Side-chain recognition between a minibinder and a bacterial cytoplasmic protein

The target, a bacterial cytoplasmic protein or one domain of it: MTLGKTAKSERAKMLSRIARIEGQLRGVRRMVEGGKECLDVITQISAIREAVAMLGVELLKDDILCKWDGRKKIDEAYLKNLFKMQ

The starting minibinder, of 74 residues: NLEEKAEELKKQAEEGNLSLAGIVAALQVLLGFFQEFEDDGAGKNSEKILKNAEEAAKVLRLVVEKMREKVEAQ

Predicted starting complex, target first:
Amino acid sequence: MTLGKTAKSERAKMLSRIARIEGQLRGVRRMVEGGKECLDVITQISAIREAVAMLGVELLKDDILCKWDGRKKIDEAYLKNLFKMQ
Amino acid sequence: NLEEKAEELKKQAEEGNLSLAGIVAALQVLLGFFQEFEDDGAGKNSEKILKNAEEAAKVLRLVVEKMREKVEAQ
């Protein structure tokens, strides 16, 4: 069985996405420090917010993390409210 | 208030208090800083708010990394 490789690949993918969000936030900080226009900065933040919301849905639907916490059920209405995705 | 929550979550993760609720809280804190940034209108507090958001993302990564390591080791 190669399920262990699949689990490690998904873990690395999720951690890489979080690291990318960290880097994007550092980039926005540099834009603010460099005096970039507010609209450009807010636009970039909006894109990062969407990436975080999508990551949050994937993290909360991850069977491995849910089994760790002992919870087996994810309420989609709860997820939408958490991330204000409607 | 969000800064206090972020520090508490970081402390809990470092102590090994790992939970799905902790992931949810870290996500809520991070998204809360985005709301603060928009409310500030990219004003005088922008650099502090963005620094706090970056730290919240690091806390999220720490929690996710440690939880998956424990599960995958078993």
């Amino acid at each position: 069985m190669t399920l262990g490789k699949t689990a490690k690949s998904e873990r690395a993918k999720m951690l890489s996405r979080i690291a990318r969000i960290e880097g994007q936030l550092r980039g926005v900080r540099r834009m603010v420090e460099g005096g970039k226009e507010c609209l450009d900065v807010i636009t970039q933040i909006s894109a990062i917010r969407e990436a975080v919301a999508m990551l949050g849905v994937e993290l909360l639907k991850d069977d491995i993390l849910c089994k760790w916490d002992g919870r087996k059920k994810i309420d989609e209405a709860y997820l939408k409210n958490l991330f204000k995705m409607q | 208030n969000l800064e206090e929550k972020a520090e508490e979550l970081k402390k809990q993760a470092e102590e090994g208090n790992l939970s799905l609720a902790g992931i949810v809280a870290a996500l809520q804190v991070l998204l809360g800083f985005f709301q603060e940034f928009e409310d500030d209108g990219a004003g005088k507090n922008s650099e502090k708010i963005l620094k706090n958001a970056e730290e919240a993302a690091k806390v999220l990564r720490l929690v996710v990394e440690k939880m998956r390591e424990k599960v995958e080791a078993q």

The site was a largely helical surface. Binder helix 2 lay against target Ile45, Val52 and Leu60, while helix 3 ran from target Val32 past Leu25 and Ile18 to Trp68. Among these nonpolar residues sat the target's charged Arg11, Glu22, Arg29 and Arg49.

Nothing was measured experimentally; all structures and binding effects were computational predictions. Each round altered the template, meaning the best design up to that point.

1. Alanine 53 to isoleucine and valine 71 to isoleucine gave a variant whose predicted affinity was far higher than the template's. Both lay on helix 3. Ile53 kept alanine's contact with target Leu25, while Ile71 left target Trp68 and only grazed Ala7 and Ile64. Elsewhere, binder Glu38 gained a hydrogen bond to target Ser46. Fuller nonpolar packing may have helped, though neither change could be credited alone. This variant became the template.

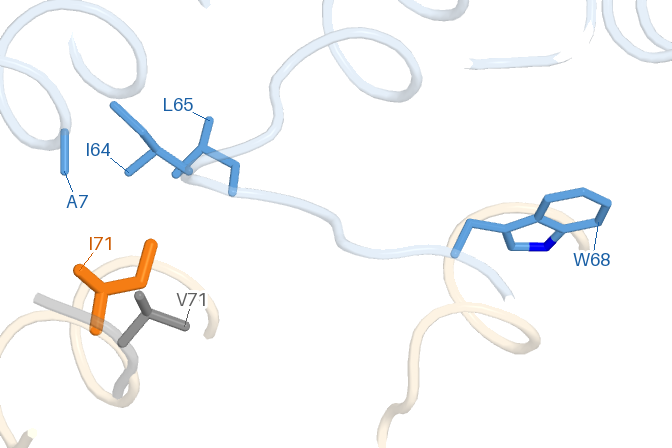
Valine 71 to isoleucine, with the old side chain gray, the new one orange, and target Ala7, Ile64, Leu65 and Trp68 blue. Throughout, dashed lines are the polar contacts of just the one model drawn; some don't hold up in repeat predictions, and the text doesn't count them.

2. Following leucine 31 to isoleucine and glycine 41 to phenylalanine, the modelled complex was far less stable. Leu31, on helix 2, had rested against target Val52 and Phe83, and the loop residue Gly41 had brushed target Cys38 and Ile42. The variant could not be placed reliably and was dropped. Branching near the helix backbone or crowding in the loop may have been responsible.

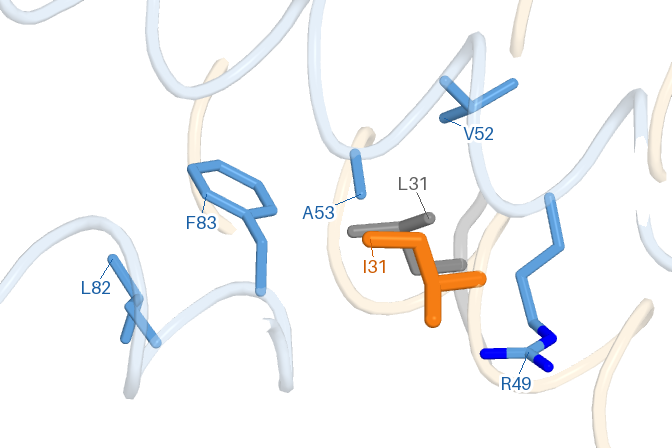
Leucine 31 to isoleucine beside target Arg49, Val52 and Phe83.

3. With glutamate 65 to leucine, predicted binding held about steady. Either side chain reached target Leu15 from helix 3, so glutamate's methylene groups apparently supplied enough nonpolar surface. The template kept Glu65.

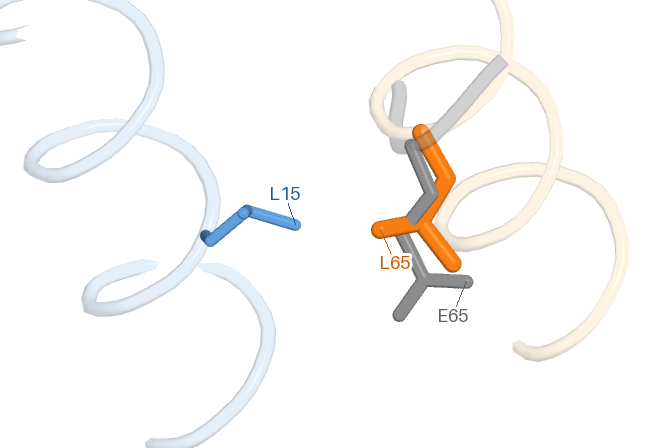
Glutamate 65 to leucine beside target Leu15.

4. In terms of predicted binding, leucine 50 to histidine with arginine 68 to glutamate was a large step backward, and the template stood. On helix 3, Leu50 had lain against target Val28 and Arg29, and Arg68 near the like charge of target Arg11. No dependable pose emerged. Since glutamate should have eased that repulsion, polar histidine at a nonpolar contact was a plausible but unproven cause.

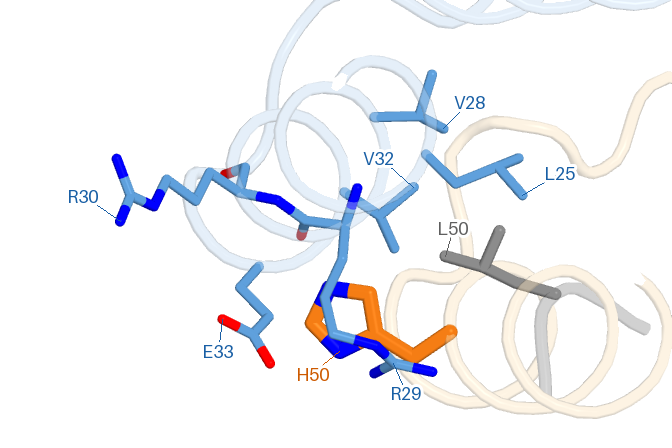
Leucine 50 to histidine, overlaid on the template's pose, near target Val28, Arg29 and Val32.

5. Within helix 2 of the binder, leucine 27 to threonine left computed affinity essentially unaltered. Leucine had covered target Gly56, whereas threonine met target Phe83, suggesting that one contact could stand in for the other. Leu27 was retained.

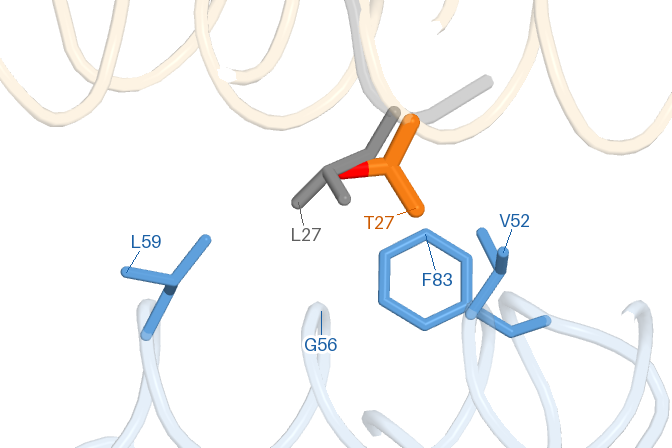
Leucine 27 to threonine near target Gly56 and Phe83.

6. The variant carrying glutamine 35 to phenylalanine and arginine 61 to histidine had far lower predicted affinity than the template and was set aside. Gln35, on helix 2, had hydrogen-bonded to target Arg49. Arg61, on helix 3, had touched target Ile18 and formed a salt bridge with Glu22. The new pose was uncertain, but phenylalanine could not supply that hydrogen bond, and the shorter, mostly neutral histidine probably replaced arginine poorly.

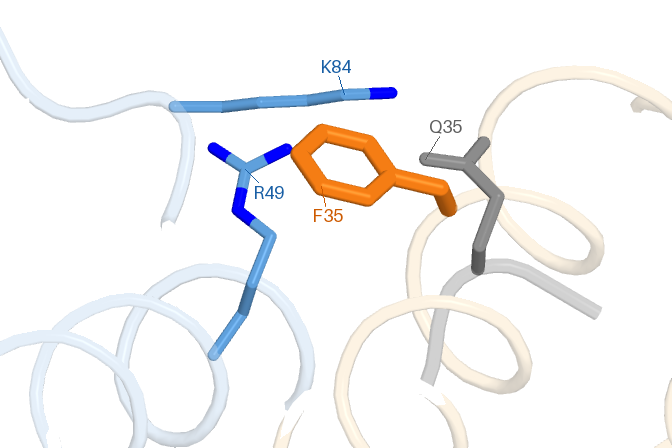
Glutamine 35 to phenylalanine near target Arg49 and Lys84.

7. After leucine 20 to proline and arginine 61 to glutamate, the complex was predicted to be much less stable, and neither change was kept. Leu20 had only skimmed target Leu60 and Trp68, but proline could have distorted helix 2. Glu61 would have faced target Glu22 with a like charge. With no trustworthy structure, either explanation remained possible.

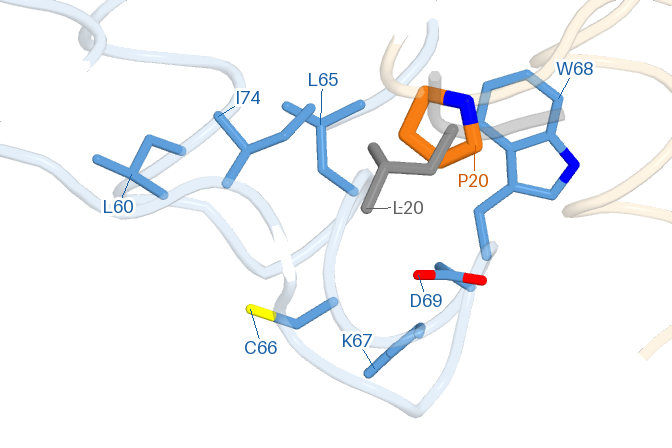
Leucine 20 to proline near target Leu60, Leu65 and Trp68.

8. Phenylalanine 37 to aspartate with glutamate 38 to aspartate was a major setback for computed binding. On helix 2, Phe37 had covered target Val41 and Ile45, while Glu38 had bonded to target Ser46 and Arg49. The variant found no convincing placement, perhaps because short, charged side chains suited that nonpolar patch badly. The template was unchanged.

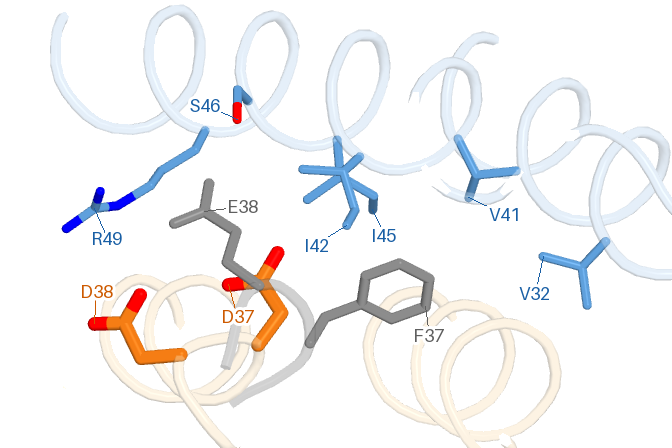
Phenylalanine 37 and glutamate 38 to aspartate, overlaid on the template's pose, near target Val41, Ile45, Ser46 and Arg49.

9. With glutamate 47 to alanine, modelled binding stayed much the same. This helix 3 position lost a salt bridge to target Arg29 and contact with Val32. The ion pair may have been worth little, as is common where water competes for the charges. Glu47 stayed.

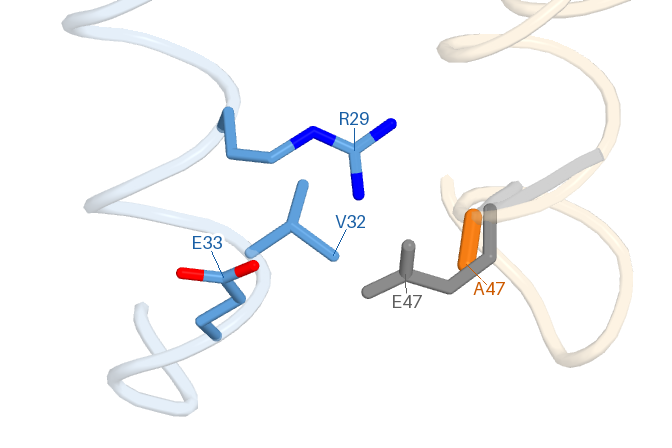
Glutamate 47 to alanine near target Arg29, Val32 and Glu33.

10. Arginine 68 to tyrosine increased the binder's predicted affinity. Arginine had held a positive charge beside target Arg11. Tyrosine still lay against that residue, but also reached target Ala7, Glu10, Met14 and Leu65 and hydrogen-bonded to Asp62. Relief of repulsion, broader packing and the new bond probably contributed together. Tyr68 entered the template.

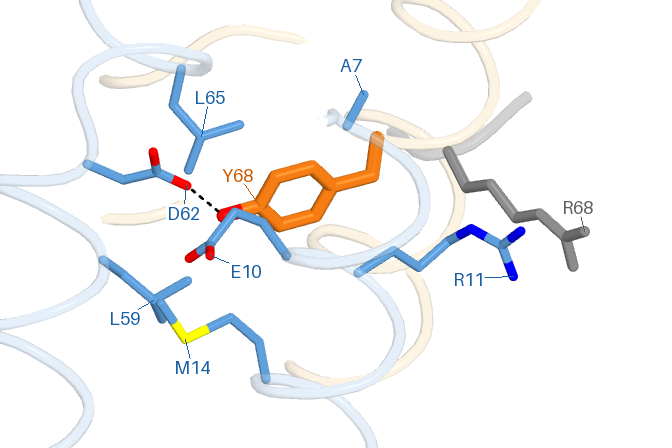
Arginine 68 to tyrosine among target Ala7, Arg11, Met14 and Asp62.

11. Valine 64 to phenylalanine and glutamate 72 to valine, both on helix 3, yielded lower computed affinity than the template's. Phe64 added target Met14 and Leu55 to valine's partners, Ile18 and Leu59. However, Val72 gave up the salt bridge to target Arg11, and binder Tyr68 lost its hydrogen bond to target Asp62. These losses may have outweighed the added packing, and the pair was discarded.

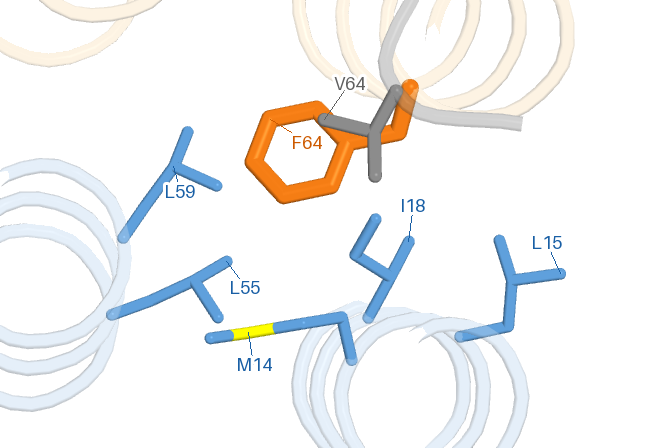
Valine 64 to phenylalanine among target Met14, Ile18, Leu55 and Leu59.

12. Following methionine 67 to valine on helix 3, the modelled complex was about equally stable. Valine kept contact with target Trp68 but lost Leu65, which binder Ile23 now reached, possibly in compensation. The template kept Met67.

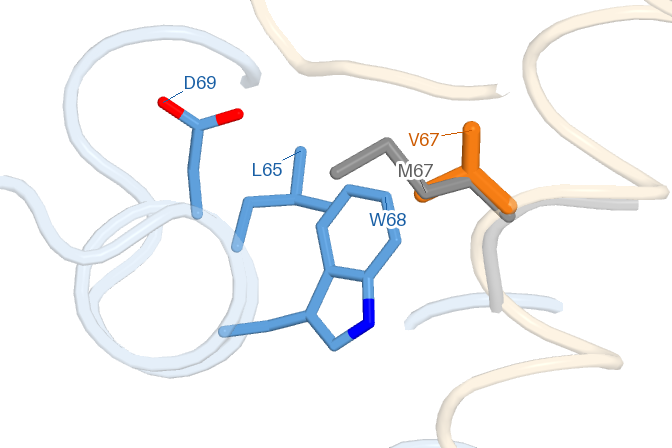
Methionine 67 to valine beside target Leu65 and Trp68.

13. With leucine 27 to isoleucine and alanine 42 to isoleucine, expected binding held roughly level. Binder Ile27 touched target Val52 and Phe83 as well as Gly56. In the loop, the new isoleucine kept target Cys38 and Ile42 but lost Val41. This reshuffling of nonpolar contacts brought no evident benefit and was not adopted.

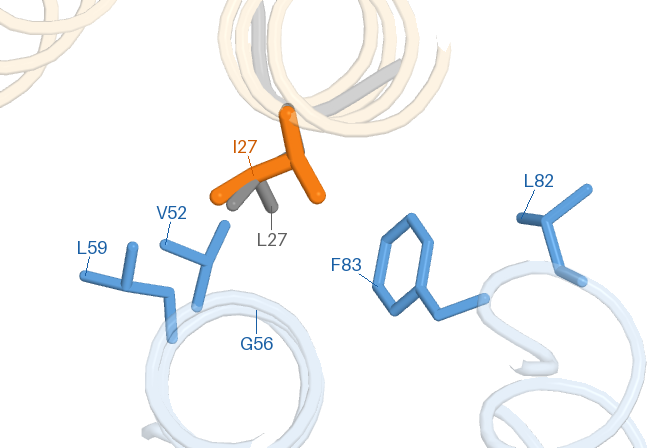
Leucine 27 to isoleucine near target Val52, Gly56 and Phe83.

14. For predicted binding, glutamine 35 to valine with isoleucine 71 to aspartate was a step backward. Position 35 made only glancing contact with target Arg49 before and after. In this template Ile71 nestled among target Ala7, Ile64, Leu65 and Trp68, whereas aspartate merely brushed Ala7 and Ile64. Charge in that nonpolar niche seemed the likelier cause, though it was not tested alone. Both changes were rejected.

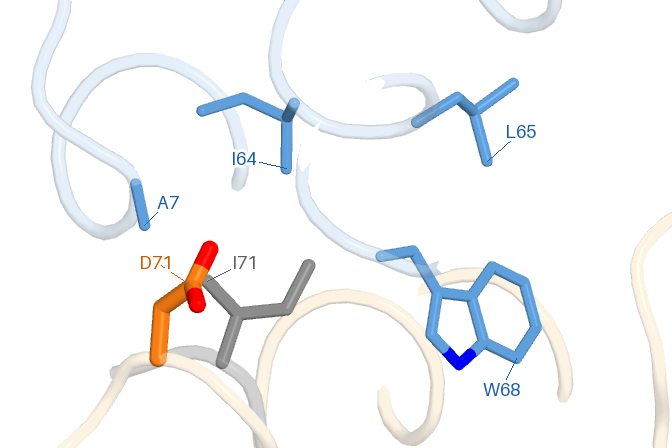
Isoleucine 71 to aspartate among target Ala7, Ile64, Leu65 and Trp68.

15. Within the binder, glutamate 38 to leucine made no appreciable difference to computed affinity. Leucine stayed against target Ile45 but forfeited the hydrogen bond to Ser46 and the salt bridge to Arg49. Those bonds may have only just repaid the cost of stripping water from glutamate. Glu38 remained.

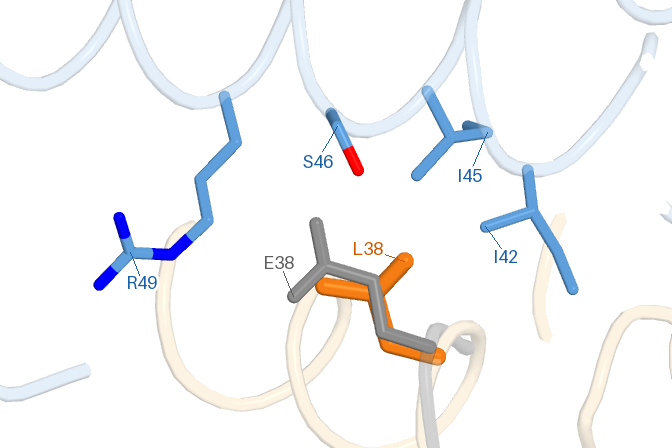
Glutamate 38 to leucine near target Ile45, Ser46 and Arg49.

16. The variant with phenylalanine 37 to isoleucine and glutamate 69 to methionine had about the same predicted affinity as the template and did not replace it. Ile37 kept target Ile45 but lost Val41 and Ile42, while Met69, on helix 3, met target Arg11 as glutamate had. A smaller nonpolar residue apparently sufficed at position 37.

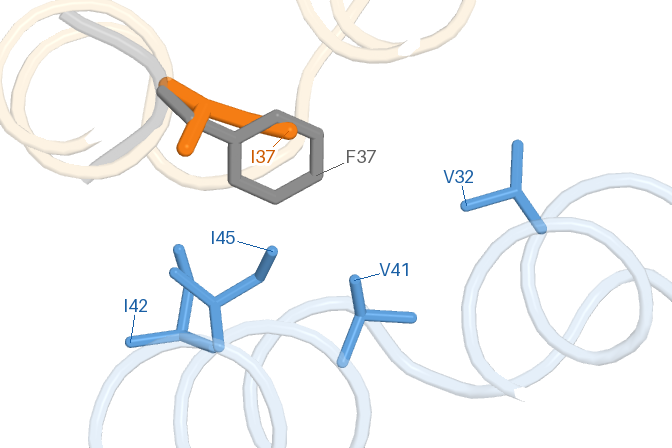
Phenylalanine 37 to isoleucine beside target Val41, Ile42 and Ile45.

17. Following leucine 30 to glutamine and glutamate 47 to methionine, the computed complex was far less stable, and the template was retained. Gln30, on helix 2, lost leucine's hold on target Val52, Met47 touched target Glu33 as well as Val32, and the binder shifted. Because position 47 had tolerated alanine, the polar residue at 30 was the more probable cause.

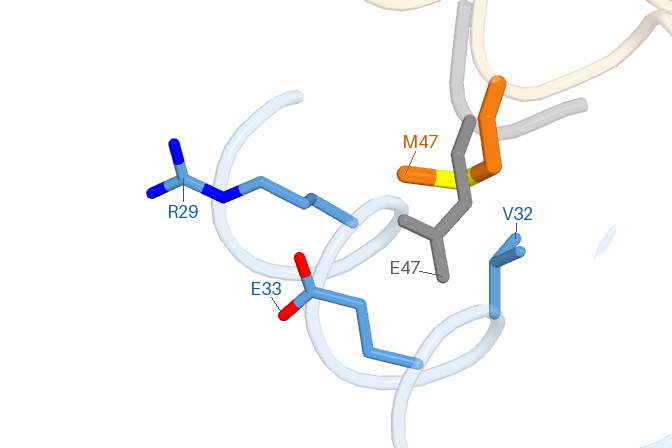
Glutamate 47 to methionine near target Arg29, Val32 and Glu33.

The best design was that of round 10, which carried Ile53, Tyr68 and Ile71 and was predicted to bind far better than the start.

Its sequence: NLEEKAEELKKQAEEGNLSLAGIVAALQVLLGFFQEFEDDGAGKNSEKILKNIEEAAKVLRLVVEKMYEKIEAQ

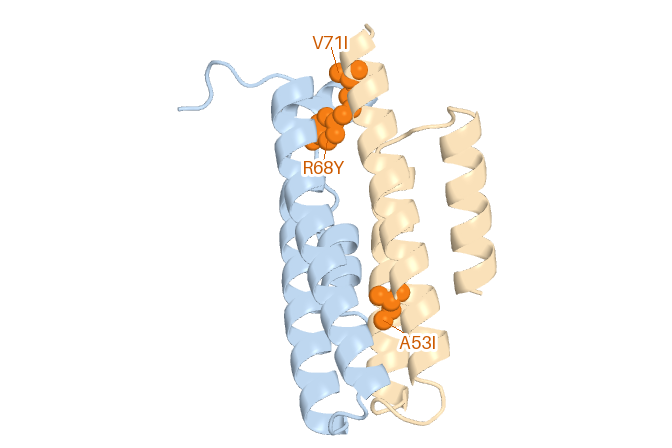
The final complex, with the target pale blue, the binder pale orange and the side chains that differ from the start as orange spheres.

The predictions favored a nonpolar binder face built from Leu30, Leu31, Phe34 and Phe37 on helix 2 and Leu50, Ile53, Val64 and Ile71 on helix 3, although Phe34 was never varied. The gains came from isoleucines at 53 and 71, introduced together, and from a neutral, hydrogen-bonding aromatic at 68, beside target Arg11 and Asp62. Binder Arg61 and Glu72, paired with target Glu22 and Arg11, appeared worth keeping, while binder positions 27, 38, 47, 65 and 67 each tolerated a single change.

The disfavored variants put polar or charged groups at binder positions 30, 37, 50 or 71, proline at 20, isoleucine at 31 or phenylalanine at 35, 41 or 64, or gave up the salt bridges at 61 and 72. Every such loss came from paired changes, so these cautions applied more firmly to the combinations than to any single residue.